Nanobody variants against a lasso peptide biosynthesis PqqD family chaperone

An asparagine on a strand, its backbone paired with the nanobody's CDR3, marked the modelled site on this lasso peptide biosynthesis PqqD family chaperone. Near it lay tyrosines and a helical surface mixing hydrophobic residues with glutamates. All structures and binding effects described here were predicted by computation, and none was measured in a laboratory.

Target sequence: MIRKQNISLHHTIVQGKGNIVSNMDGEKVMLSIQNGKYYNLGEMGGTIWDFIENPTSVTQLVAALISEYEVEQSTCEEQVISFLELLLEENLVEIVEGRNK

Starting nanobody: DVQLVESGGGLVQPGGSLRLSCAASGRTFSLYVMGWFRQAPGKEREFIGAIEGYAGSIYYAVSEKGRFTISRDNSKNTLYLQMNSLRPEDTAVYYCAAGRPIQLRDIPENYDYWGQGTLVTVSS

Predicted complex (target, then binder):
């Protein structure tokens, strides 16, 4: 059995709970109480975090970032997915599952 | 796998300049935070600055006084540290490192990949 936690363009992502976020000199710094770790999401990562305050599909997130940053579509998709996978690995975000079939 | 190789260290007189290079393998620049650190004899590794992600945002240590400039050349996968107005207290082994872009960037333990280091000696 192969279990992959890969994120795709059609997944819907939302912020995990239990994290304390502060803006420090234009950077978004996060404390995860559960993980006992501090994170720095950086500039684009902080923007991604804000967009997923409410459930947002990866496709919608990419569209919003392209509009804001004027980046090429496929590059943005790669970076967004890679970044979200890092957050998922750290249990900082959740994939919002649709109806279980 | 990320591989990092520093070069450009050497002996320089006070007031001089050096440019350090860090050659990185693969897709390091698009997916990682790249940092410069240094370690003087008997001291802990000291954060100098970092460059992150696709946007290329550059962050310097709070103690940095503007003598050092970080840049990169994406076409060559090479990170640079331009050091000007060098002083004897800048003598150290200089390291480049790569780490995940969601961790604090000024903590050496958050960096997963390190170069071998390059020695900079500032002496009259």
């Amino acid at each position: 059995m192969i279990r992959k936690q890969n994120i795709s363009l059609h997944h819907t992502i939302v912020q995990g709970k239990g994290n304390i976020v502060s803006n420090m000199d234009g950077e978004k710094v996060m404390l995860s109480i559960q993980n006992g770790k501090y994170y720095n999401l950086g500039e684009m990562g902080g923007t991604i975090w804000d967009f997923i305050e409410n459930p947002t599909s990866v496709t919608q997130l990419v569209a919003a970032l392209i509009s804001e940053y004027e980046v090429e579509q496929s590059t943005c998709e790669e970076q967004v997915i890679s970044f979200l996978e890092l957050l998922l690995e750290e249990n900082l975000v959740e994939i919002v599952e649709g109806r279980n079939k | 796998d990320v591989q990092l190789v520093e070069s450009g260290g050497g002996l320089v007189q006070p007031g001089g300049s050096l440019r350090l290079s860090c050659a990185a393998s693969g897709r390091t620049f698009s997916l990682y935070v790249m940092g410069w650190f240094r370690q003087a004899p008997g001291k802990e590794r000291e954060f100098i600055g970092a460059i992150e992600g696709y946007a290329g945002s550059i962050y310097y240590a709070v103690s940095e006084k503007g003598r050092f400039t970080i840049s990169r050349d994406n076409s060559k996968n090479t990170l640079y540290l331009q050091m000007n107005s060098l002083r004897p207290e800048d003598t150290a082994v200089y390291y480049c490192a790569a780490g995940r872009p969601i961790q604090l960037r000024d903590i050496p333990e958050n960096y997963d990949y390190w170069g071998q280091g390059t020695l900079v000696t500032v002496s009259s």

Residues are numbered sequentially along each chain, without an antibody numbering scheme. At the start, binder I102 in CDR3 paired its backbone with that asparagine, target N40, and rested among target Y39, L41, F83, L86 and L87. CDR2 met target E27, E43, V71 and Q79, while CDR1 reached target E78 and Q79.

The first step, Y54->H, replaced a CDR2 tyrosine that lay against target V71 and Q79. Predicted affinity fell. The variant could not be placed reliably on the target, but histidine was plausibly too polar for a spot beside a valine.

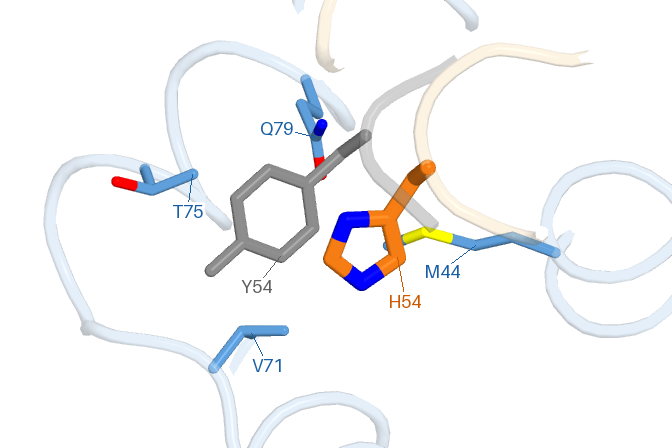
Y54->H near target M44, V71 and Q79, with the old side chain gray, the new one orange and target residues blue. Here and below, any dashes link polar atoms that lie close in one sampled model; the description keeps to bonds found in a majority of the models.

Again from the start, E52->S shortened a CDR2 glutamate that hydrogen bonded to the backbone of target E43. The mutation was predicted to impair binding. No dependable pose emerged, so the loss of the carboxylate was only a possible cause.

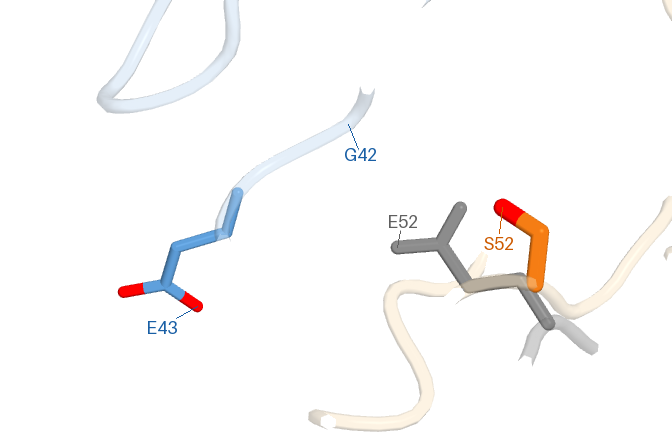
E52->S beside target G42 and E43.

A55->P changed a CDR2 alanine with no consistent target contact. Predicted affinity rose sharply, and this became the best design so far. The proline settled against target M44 and Y69, probably adding hydrophobic contact while stiffening the loop. Elsewhere, binder L31 reached target E78, and binder R105 gave up its salt bridge to target E27 while gaining packing and a backbone hydrogen bond at target N40.

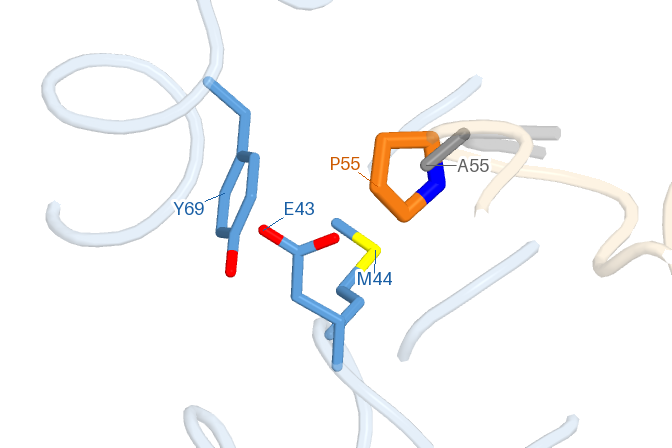
A55->P with target E43, M44 and Y69.

The next step combined Q103->L and L104->G in CDR3, where the glutamine had grazed target N40 and the leucine had leaned on target Y38. The pair was predicted to destabilize the complex. Binder L103 met target Y39, but G104 only brushed target N40, and the pose shifted. Binder R105 regained target E27, while binder R100, P101 and I102 lost contacts with target E90, L86 and F83, respectively. A flexible glycine may have loosened the loop, though neither mutation was tried alone.

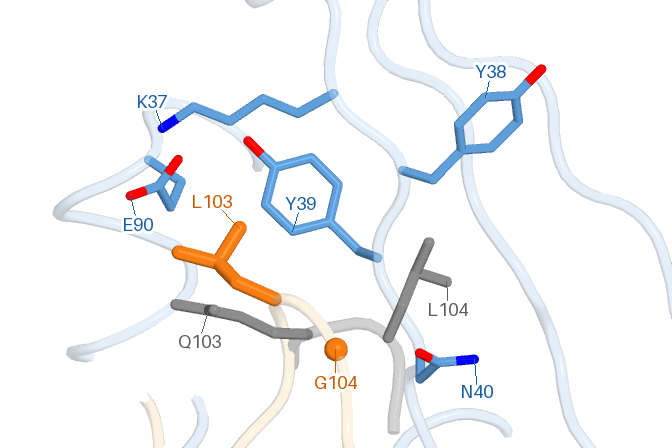
Q103->L and L104->G with target Y38, Y39 and N40.

I102->V and R105->N altered the CDR3 residues hydrogen bonded to the backbone of target N40; the isoleucine also touched target Y39, F83, L86 and E90. Predicted affinity decreased greatly, and the model gave no trustworthy pose. Valine may have underfilled the hydrophobic patch, or asparagine may have fallen short of the strand.

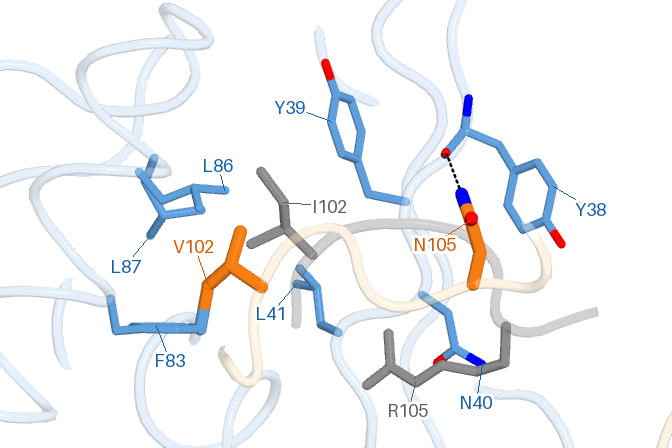
I102->V and R105->N among target Y39, N40, F83 and L86.

E52->D trimmed the CDR2 glutamate that lay on target G42 and bonded to the backbone of target E43. Predicted affinity was essentially unchanged, and the best design so far still carried A55->P alone. Aspartate only skimmed those target residues, suggesting that the hydrogen bond itself was dispensable when a carboxylate remained.

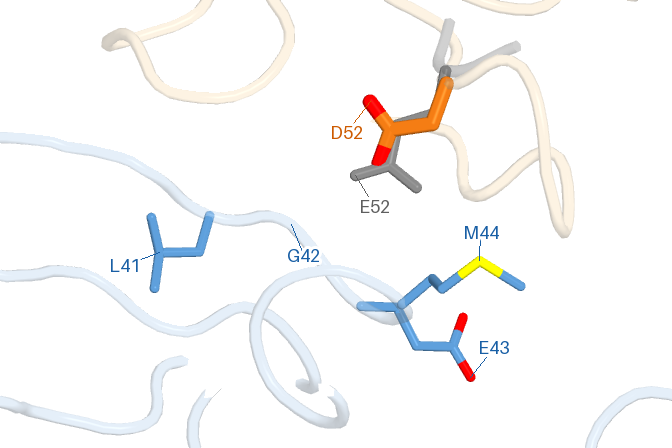
E52->D beside target G42 and E43.

P101->H exchanged the CDR3 proline resting on target L86. The variant was far inferior by the score, and its placement was uncertain. A larger, polar ring probably suited this hydrophobic surface poorly, and the loop also lost the proline's backbone restraint.

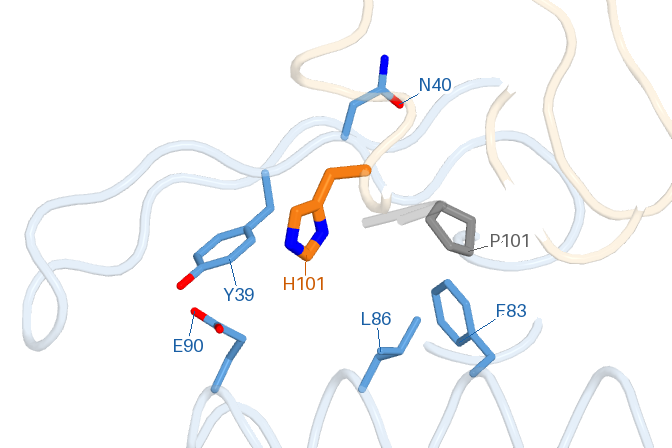
P101->H laid onto the earlier design's pose, near target F83 and L86.

Y54->F removed the hydroxyl from a tyrosine that now sat on target M44 and V71. Predicted binding held about level, so tyrosine stayed. Phenylalanine kept both contacts and added target Y69 and Q79, which implied that the hydroxyl contributed little.

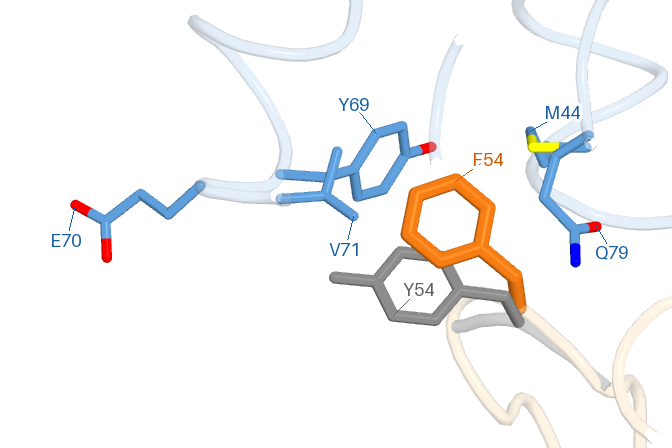
Y54->F among target M44, Y69, V71 and Q79.

Y59->L and L104->H replaced a CDR2 tyrosine lying against target E27 and the CDR3 leucine on target Y38. Together they were predicted to impair binding severely. With no reliable structure, the loss could not be assigned to either the missing tyrosine ring or the more polar residue at 104.

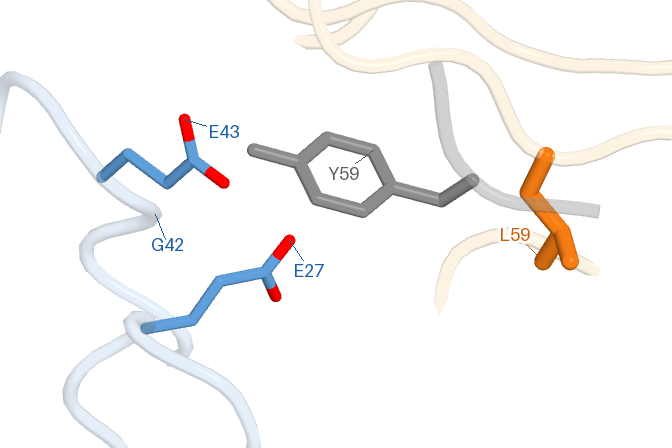
Y59->L near target E27, G42 and E43.

R100->A and L104->I came together in CDR3. The arginine had touched target L86 and formed a salt bridge with target E90, and the leucine had contacted target Y38. Predicted affinity fell steeply, leaving no well-defined pose. Losing the long side chain at 100 may have contributed, as may the different branching of isoleucine.

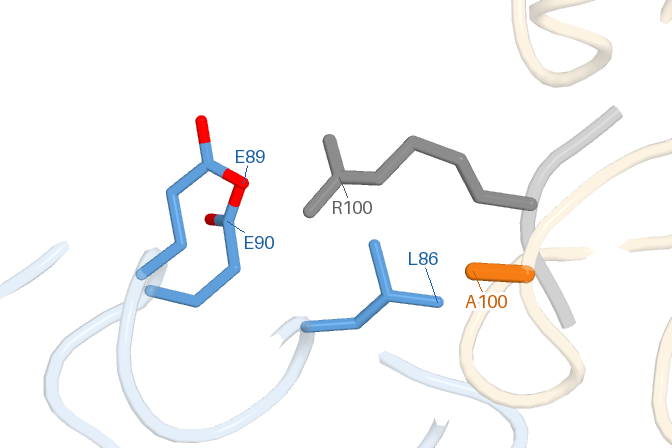
R100->A near target L86, E89 and E90.

Q103->Y put an aromatic ring where glutamine had scarcely reached target N40. It was predicted to stabilize the complex and was carried forward alongside A55->P. The tyrosine lay against target Y39 and E90 and hydrogen bonded to the latter, while binder R100 lost its salt bridge to that glutamate. A ring able both to pack and to donate a hydrogen bond apparently more than repaid the loss.

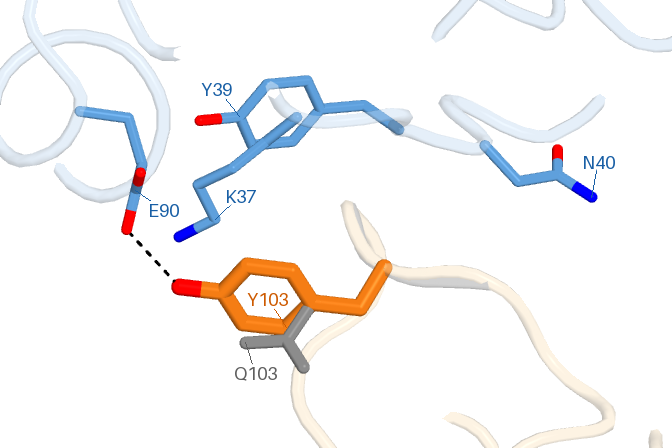
Q103->Y with target Y39, N40 and E90.

Y54->I and R100->K changed the tyrosine on target M44 and V71 and the arginine on target L86. Predicted affinity increased, and both mutations entered the best design so far. Isoleucine kept the tyrosine's contacts and added target Q79, while lysine stayed on target L86. A compact hydrophobe may have fitted well at 54, but the credit could not be divided between the two.

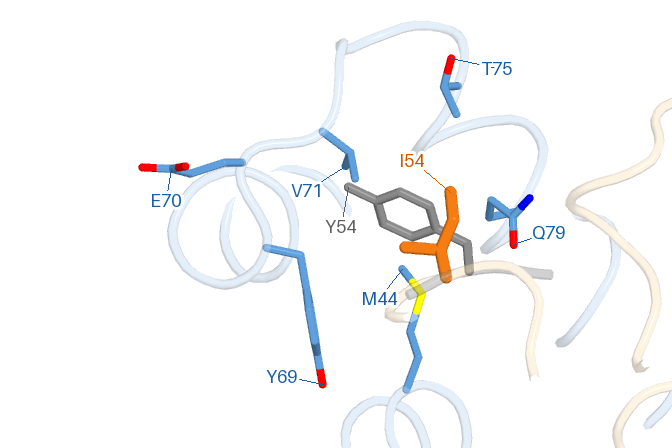
Y54->I among target M44, V71 and Q79.

E52->H returned to the glutamate at target G42 and the E43 backbone. This variant was far inferior by the score. Histidine made only glancing contact with target G42, and CDR1 rearranged: binder T28 and S30 lost hydrogen bonds to target E78 and Q79, and binder L31 left target S82. New salt bridges from binder R27 and R105 to target E78 and E27 did not compensate. The ring was probably an awkward substitute for a carboxylate near the target backbone.

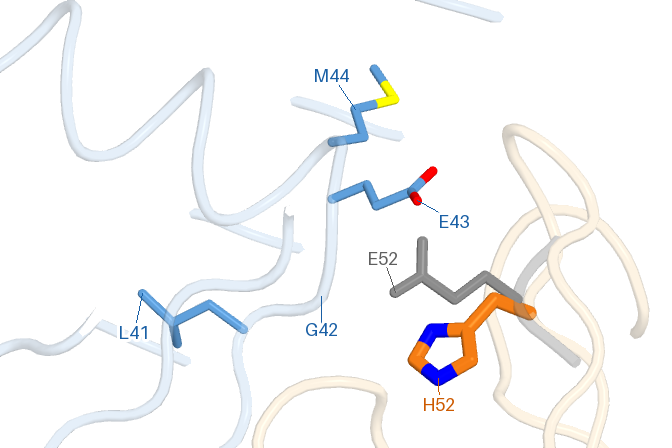
E52->H beside target G42, E43 and M44.

E52->S was then tried in this newer background, at the same contacts with target G42 and E43. Predicted affinity decreased, as it had before. Serine had no lasting target contact, binder T28 lost its bond to target E78, and binder L31 and P55 slipped off target S82 and E43. Of the replacements at 52, only aspartate had held level, pointing to a preference for an acidic side chain.

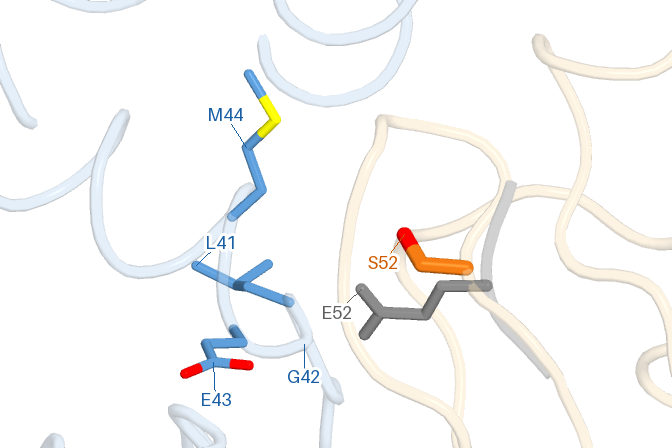
E52->S with target L41, G42, E43 and M44.

L31->H replaced a CDR1 leucine spanning target E78, Q79 and S82. The change was predicted to destabilize the complex. Histidine merely brushed target Q79 and S82, binder T28 and the S30 backbone lost their hydrogen bonds, and binder Y103 no longer packed against target E90. Although this helix face was polar, leucine's shape seemed to seat the loop better.

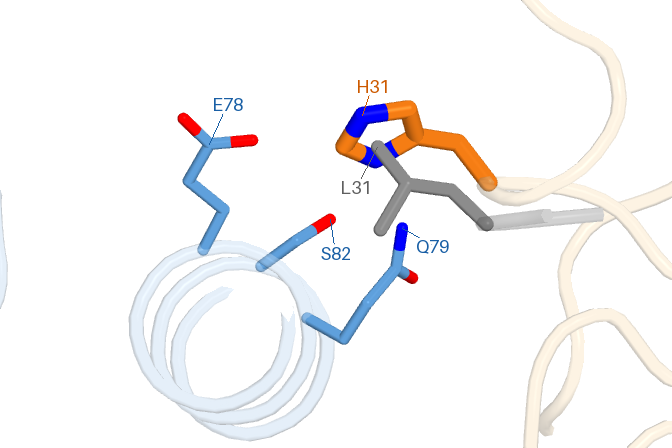
L31->H against target E78, Q79 and S82.

Y59->K and P101->N exchanged the tyrosine on target E27 and the proline on target F83 and L86. A large fall in predicted affinity followed. Lysine found no steady partner despite the nearby glutamate, asparagine only grazed target N40, L41, F83 and L86, and binder T28 lost its bond to target E78. This agreed with the earlier histidine result at 101, although the mutation at 59 may have shared the cost.

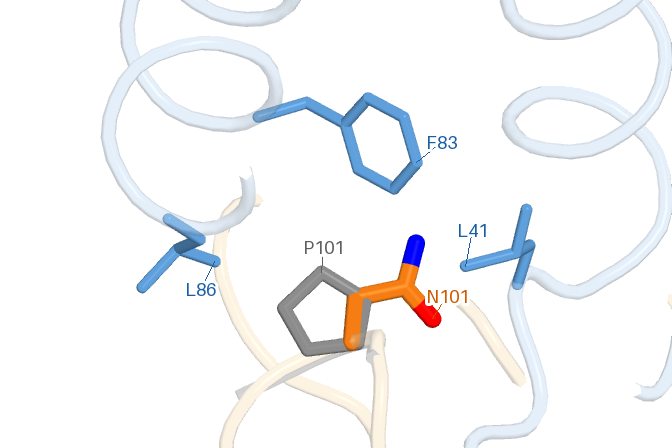
P101->N near target L41, F83 and L86.

P55->W substituted tryptophan for the proline, which now lay on target E43 and Y69. It was predicted to impair binding. The indole reached target M44 and V71 instead, and binder R27 gained a salt bridge to target E78, but binder T28, L31 and E52 lost contacts with target E78, S82 and G42. The indole's bulk may have displaced neighbouring residues.

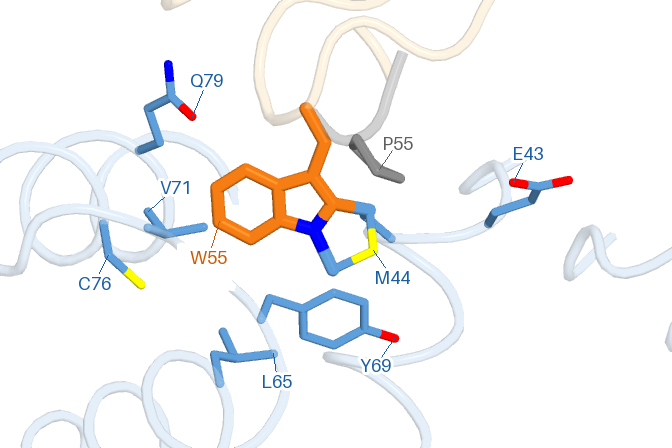
P55->W among target E43, M44, Y69 and V71.

P55->N placed an amide side chain at the same spot by target E43 and Y69. Predicted affinity fell. Asparagine kept only target Y69, binder E52 lost its hold on target G42 and E43, and binder R105 traded its bond to the target N40 backbone for a salt bridge with target E27. Proline had outranked alanine, tryptophan and asparagine, suggesting that its compact, rigid ring mattered.

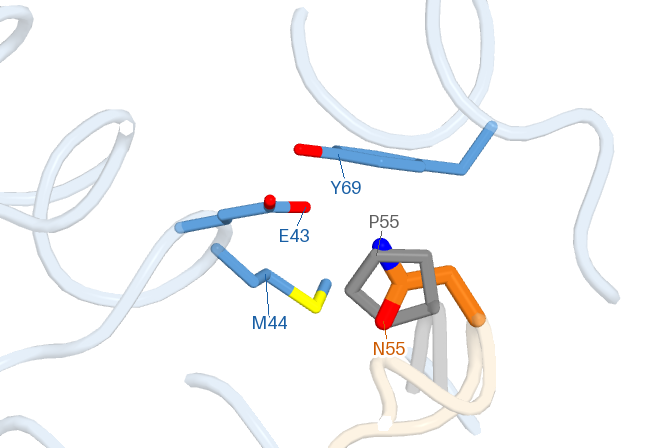
P55->N with target E43, M44 and Y69.

T28->A and L104->I changed a CDR1 threonine that touched and hydrogen bonded to target E78, and the leucine on target Y38. The result was inferior by the score. Isoleucine contacted both target Y38 and Y39, but alanine made no stable contact, and binder S30 lost its hydrogen bonds to target Q79. Weaker CDR1 anchoring was a plausible cause, though isoleucine at 104 was never tested alone.

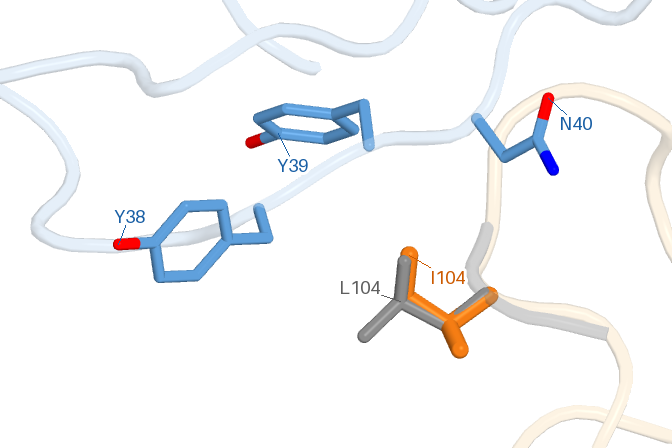
L104->I beside target Y38, Y39 and N40.

The best design overall carried Y54->I, A55->P, R100->K and Q103->Y. It was far superior to the start by the score, and its interface was predicted with confidence.

Final nanobody: DVQLVESGGGLVQPGGSLRLSCAASGRTFSLYVMGWFRQAPGKEREFIGAIEGIPGSIYYAVSEKGRFTISRDNSKNTLYLQMNSLRPEDTAVYYCAAGKPIYLRDIPENYDYWGQGTLVTVSS

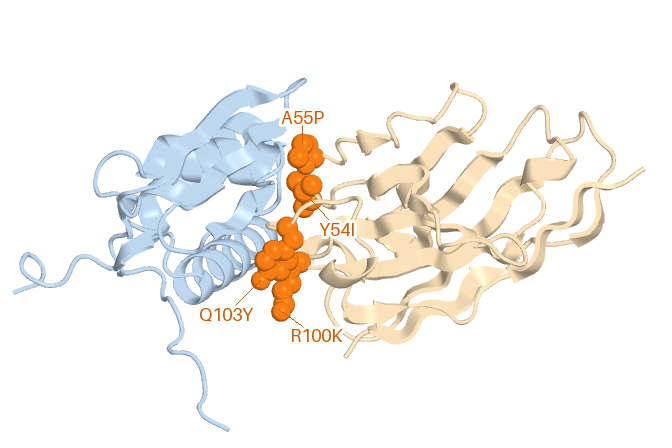
The final complex, with the target pale blue, the binder pale orange and side chains that differ from the start as orange spheres.

The predictions favored a CDR3 that covered target F83 and L86 with binder P101 and I102 and held the target N40 backbone through binder I102 and R105. They also favored tyrosine at binder 103, against target Y39 and E90. Binder K100 on target L86, L104 on target Y38 and Y59 on target E27 belonged to the best design, although these positions, like 28, 102 and 105, were changed only in pairs.

In CDR2, the predictions preferred proline at 55, a hydrophobic side chain at 54 facing target M44 and V71, and a carboxylate at 52. In CDR1, they favored leucine at 31, with binder T28 and S30 hydrogen bonding to target E78 and Q79. They disfavored histidine at binder 31, 52, 54 and 101, serine at 52, bulky or polar replacements at 55, and the paired mutations that markedly shortened CDR3 side chains.